# Shaping a nanobody against a glutamine amidotransferase

The target is a type 1 glutamine amidotransferase from Paenibacillus polymyxa, or possibly one domain of it.

Target sequence: MEEKAFVKIAIEMKKKVLGICLGAQMISEVLGGSVFPNREKEIGWHGFHRTQEYHAWLAKIPDKFTSFAWHGDTFTLPDGAQHLIYSEACENQAFAYGEHVLGLQFHLESTSDCIQQMLANWSHELWNAPFTQTTSLIREGIDHCEQSKMLLWGILDQIALAA

Starting nanobody: DVQLQESGGGLVQAGGSLRLSCAASGSLARMFSVGWWRQAPGKEREFVARIIMQRLTTLADSVKGRFTISIDSAENTLALQMNRLKPEDTAVYYCFAYRNREYWGQGTQVTVSS

The two are predicted to dock like this:
């Protein structure tokens, strides 16, 4: 049984769903969207910006913030979805579907250890691109992990409070 | 489908100013990204300035403090004000827009003499 079928059923049953990175791409596909290469790879610590759309789960998220990205693909917004967050490199960084589904392309969940392992395994992807940071710049930004953790807890707290 | 047409290029002395304009057949306000790129002879096309979501403005380091980018929503035009021009700014300047696909203008020549 595919993960997409499980996610589709969970959404149809009105379960609370949060997808991050590949999870957000999967939610988009389940809801009728598509996944395709972004114009630019986006890797490292980047600026993220809220749209004008309100969503209760993002109530504690500031108008702009720094977070970690590591992706070459993006997705279309499903019909009926709210566009919530963008970056300079990528329009669709966050969306909501109804009040119970949230997709985030960027990584609030990444720890220092996770990022160090990604650098050890995939540093060859840090080649010559406008929105790709060097290994040294990514390491210099490790302190952003604490802010990312606080932002993620802010989202999870709002999800827990929702009926 | 969007067609972009640049105007305002020409010859100017170093230290001078020039204003480029880009007219669009479709709404620039609906684009994710609109901006300007340039290509000098023998070089790759390079980023100059962009506006993201009508809100976030970014300029290349080489033009910060000298160039200003703006959208006139009423006229549906994108402008690039270029001040304190240098010979290094000599290039063909291209209007660019993006949402799901790229749209490029034909380019306008800017030549800065010393």

The target's site includes strand residues F36, H49, R50, H83 and Y86, and loop residues R39, D63, T76 and E88 to E91. Numbering runs sequentially along each chain, with no antibody scheme. All mutations are in the nanobody, the binder.

Nothing here is measured: structures are modelled, and outcomes reflect how a prediction rates each interface. Each design is built on, and compared with, the best design so far.

## Design 1: R to S at position 50, I to V at 52, F to W at 96, R to V at 99

Binder R50 and R99 form salt bridges with target E88 and E91, respectively. Binder I52 touches target Y86 and E88, and binder F96 meets target R39. What follows from changing them together?

Result: The design comes out far behind in the prediction, with no reliable placement. Losing charge pairs is a plausible cause, though no mutation is isolated.

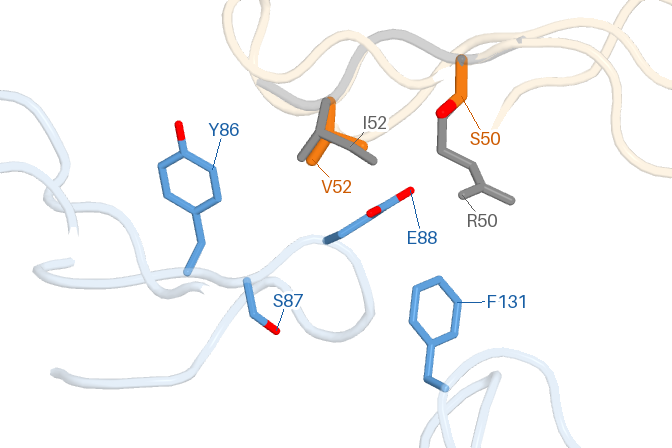
Positions 50 and 52 near target Y86 and E88, overlaid on the earlier pose, with old side chains gray, new ones orange and target residues blue. Each close-up shows one of several predicted models, with close polar atoms joined by dashes; only those that persist from model to model count as bonds in the text.

## Design 2: R to I at position 55, L to M at 56

Binder R55 hydrogen-bonds to the backbone of target R50 and pairs with target D63, while binder L56 touches target H49 and E88. How does an all-hydrophobic pair fare?

Result: It falls far behind, and its docking is uncertain. Isoleucine cannot make arginine's polar bonds, which may explain this.

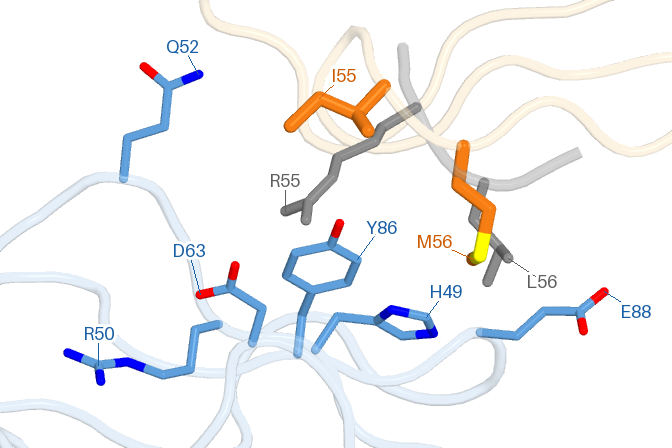
Mutations at 55 and 56 near target H49, R50 and D63.

## Design 3: A to S at position 29, N to R at 100, R to Q at 101, E to D at 102

Of these, only binder E102 has a steady contact, a salt bridge with target R39. What does this set do?

Result: It comes out ahead, and all four mutations carry forward. Binder D102 keeps the bridge, R100 grazes target F36 and T76, and binder F32 leaves target Y86. The added reach may help, but credit belongs to the set.

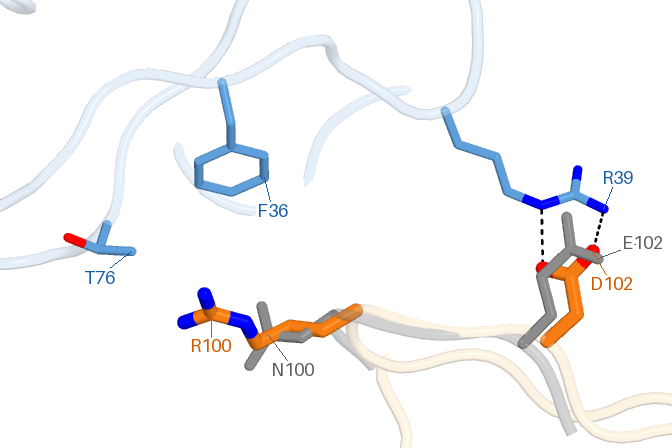
Mutations at 100 and 102 near target F36, R39 and T76.

## Design 4: F to M at position 32, D to W at 102

Binder F32 lies against target E88, C90 and E91, and binder D102 pairs with target R39. Can methionine and tryptophan fill these roles?

Result: The prediction puts this far behind and finds no convincing pose. Losing the ring, the charge or both could be responsible.

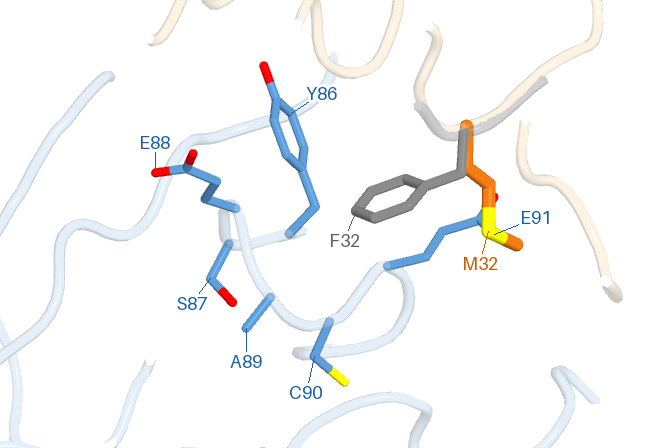
The mutation at 32 beside target Y86 to E91, overlaid on the earlier pose.

## Design 5: R to Y at position 50, M to P at 53, R to L at 100, D to E at 102

Binder R50 pairs with target E88, and binder D102 with target R39. Binder M53 touches target H83 and Y86, while binder R100 brushes target F36 and T76. Where does this combination land?

Result: Far behind, without a dependable pose. Glutamate at 102 made its bridge in the starting design, so suspicion falls on the others, including a proline that could distort CDR2.

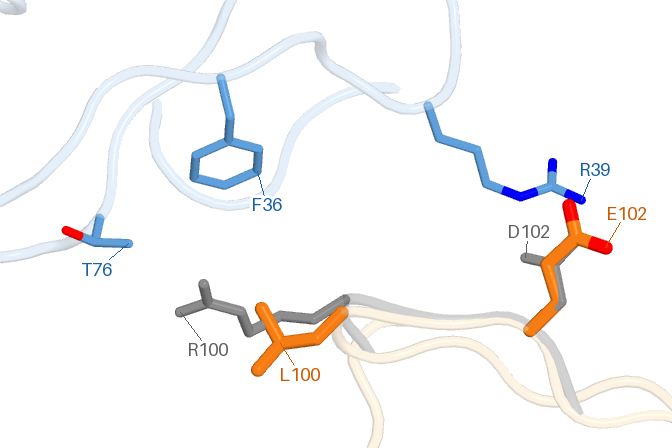
Positions 100 and 102 near target F36, R39 and T76, overlaid on the earlier pose.

## Design 6: F to M at position 32, R to Q at 55, L to H at 56, Y to E at 98

Binder F32 meets the target's E88–E91 loop, and binder R55 bonds to target R50's backbone. Binder L56 touches target H49 and E88, and binder Y98 touches target R39. What happens when all three CDRs change?

Result: The design trails badly, and its placement is unresolved. Removing aromatic surface may contribute, but the causes cannot be separated.

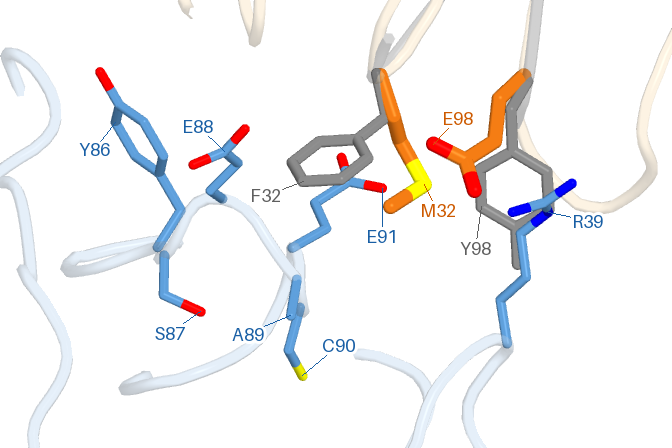
Positions 32 and 98 near target R39 and Y86 to E91, overlaid on the earlier pose.

## Design 7: F to Y at position 32, R to H at 50, F to Q at 96, Y to D at 98

Binder F32 and R50 engage the target loop bearing E88, while binder F96 and Y98 rest against target R39. Do more polar residues at 32, 96 and 98 suit this surface, alongside histidine at 50?

Result: They come out far behind, with no trustworthy pose. Aromatic rings can stack against arginine, so losing them may hurt, as may losing the bridge at 50.

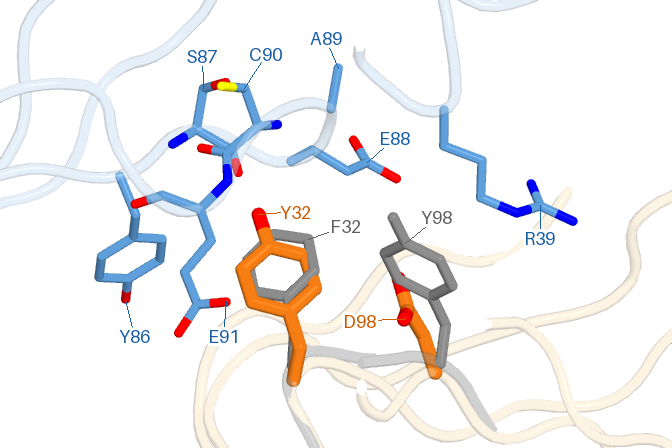
Positions 32 and 98 beside target R39 and Y86 to E91, overlaid on the earlier pose.

## Design 8: R to F at position 50

Binder R50 forms a salt bridge with target E88. Can a ring take its place?

Result: This mutation alone puts the design far behind. F50 makes no lasting target contact, suggesting that positive charge matters here, consistent with the designs carrying serine, tyrosine or histidine.

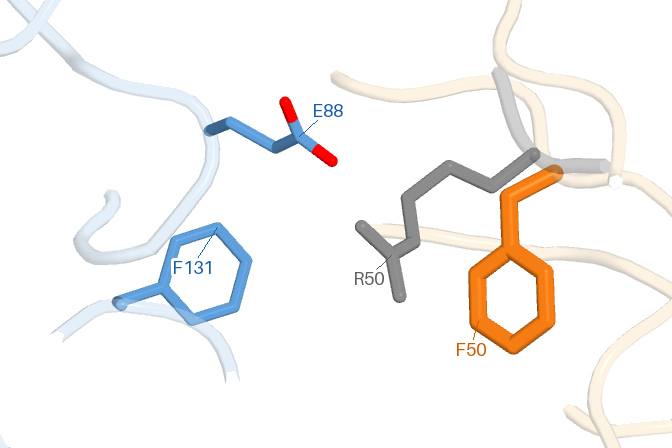
The mutation at 50 near target E88 and F131.

## Design 9: I to M at position 52

Binder I52 sits against target Y86 and E88. What does a longer, unbranched side chain do?

Result: It finishes far behind. M52 keeps those neighbours, but binder T58 loses its hydrogen bond to target E88, and binder F32 trades target C90 for Y86. Methionine may crowd the area.

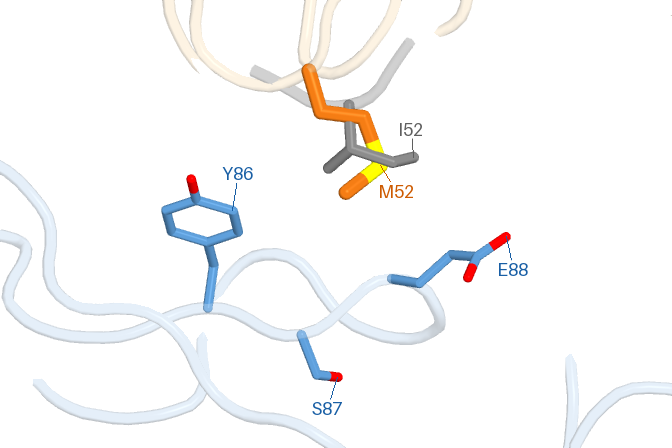
The mutation at 52 beside target Y86, S87 and E88.

## Design 10: T to D at position 58, D to M at 102

Binder T58 hydrogen-bonds to target E88, and binder D102 pairs with target R39. How does relocating a negative charge play out?

Result: The design drops far behind, with no settled pose. D58 would probably repel target E88, and M102 cannot form a salt bridge.

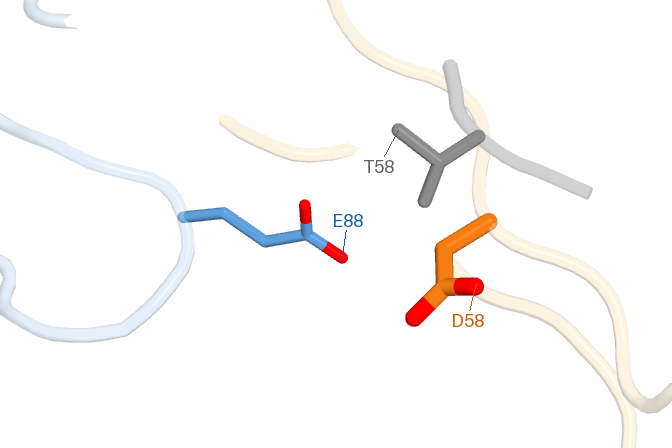
The mutation at 58 beside target E88.

## Design 11: M to L at position 31, R to K at 99

Binder M31 has no steady target contact, and binder R99 pairs with target E91. Do these conservative swaps matter?

Result: The pair comes out ahead and is kept. K99 retains the bridge and also nestles against target E91, while binder F32 regains target Y86. Lysine may fit better, though L31 could act indirectly.

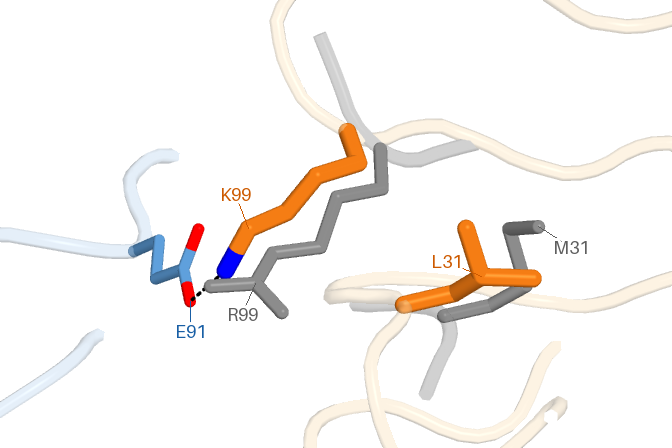
Mutations at 31 and 99, with target E91.

## Design 12: Q to E at position 101

Binder Q101 makes no persistent target contact. Does a charge here register?

Result: The prediction is about level, so glutamine stays. E101 also remains clear of the target, which probably explains the indifference.

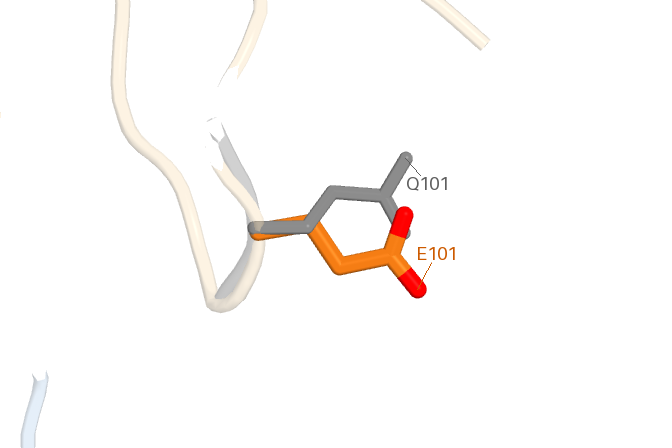
The mutation at 101, with no target residue near enough to draw.

## Design 13: F to M at position 32

Binder F32 touches target Y86 and E88 through E91. What does methionine do on its own?

Result: It lands far behind. The pose shifts, leaving M32 against target H83 and E91. Binder S33 and W37 gain contacts, but binder R50 and K99 lose their salt bridges, and binder Y98 leaves target R39. The ring seems to hold the whole interface in register.

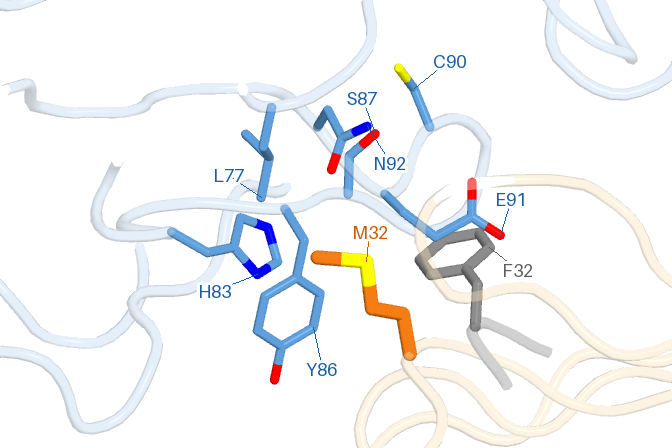
The mutation at 32 near target H83, Y86, C90 and E91.

## Design 14: L to N at position 56

Binder L56 touches target H49 and E88. How does a polar residue of similar size compare?

Result: It comes out roughly even, and leucine stays. N56 keeps target H49 and exchanges E88 for Y86, where it forms a hydrogen bond, perhaps offsetting the lost hydrophobic contact.

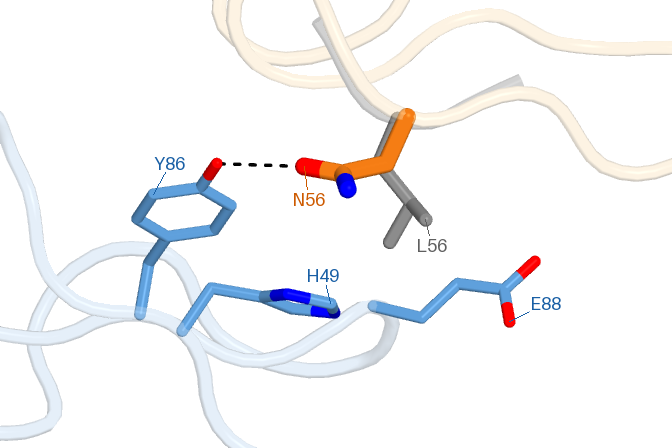
The mutation at 56 near target H49, Y86 and E88.

## Design 15: I to V at position 52

Binder I52 still adjoins target Y86 and E88. What does trimming one carbon do?

Result: Valine moves ahead in the prediction and is kept. It touches the same residues, while binder F32 again leaves target Y86. The contacts do not explain the gain, but methionine's result also suggests limited room. Valine was therefore probably not the trouble in design 1.

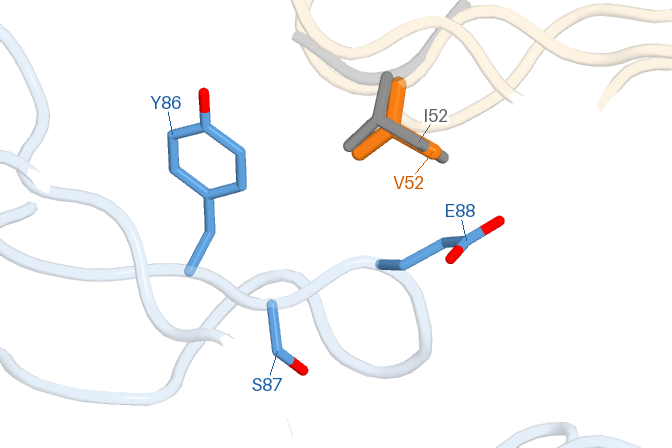
Valine replacing isoleucine at 52, beside target Y86, S87 and E88.

## Design 16: Y to D at position 98, K to F at 99

Binder Y98 leans on target R39, and binder K99 pairs with target E91. What comes of an acid followed by a ring?

Result: The design ends far behind, and its docking is unclear. Any attraction between D98 and target R39 apparently cannot offset the lost ring and bridge.

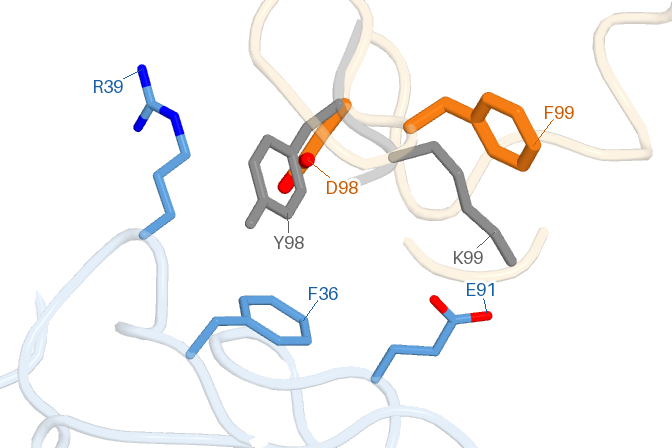
Positions 98 and 99 near target F36, R39 and E91, overlaid on the earlier pose.

## What this target wants

Design 15 is the overall best, far ahead of the start in the prediction, with a confidently modelled interface. It carries S29, L31, V52, K99, R100, Q101 and D102.

Final sequence: DVQLQESGGGLVQAGGSLRLSCAASGSLSRLFSVGWWRQAPGKEREFVARIVMQRLTTLADSVKGRFTISIDSAENTLALQMNRLKPEDTAVYYCFAYKRQDYWGQGTQVTVSS

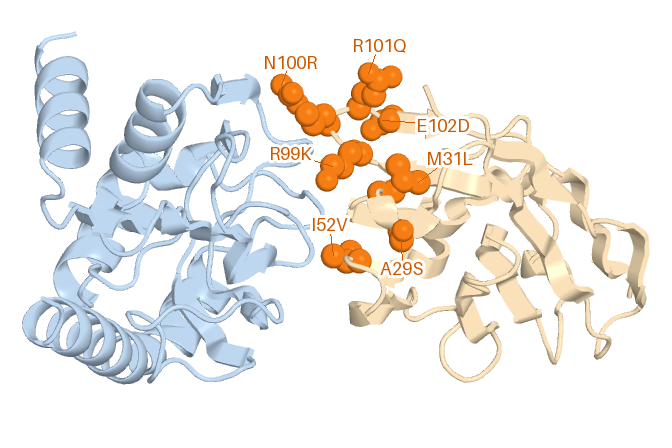
The final complex, with the target pale blue, the binder pale orange and changed side chains as orange spheres.

The predictions favor phenylalanine at binder position 32 against the target's A89–E91 stretch, arginine at 50 opposite target E88, and a small branched residue at 52 beside target Y86. Single mutations support each of these.

With less certainty, they favor keeping the binder's other pairings: R55 with target D63 and the R50 backbone, T58 with target E88, K99 with target E91, and F96, Y98 and D102 around target R39. Binder M53 adds contact with target H83 and Y86, and binder R100 with target F36 and T76. Position 56 tolerates asparagine, and 101 tolerates glutamate.

The predictions argue against methionine at 32 or 52, removing salt-bridging charges, placing an acid beside target E88, and exchanging the rings near target R39 for polar side chains.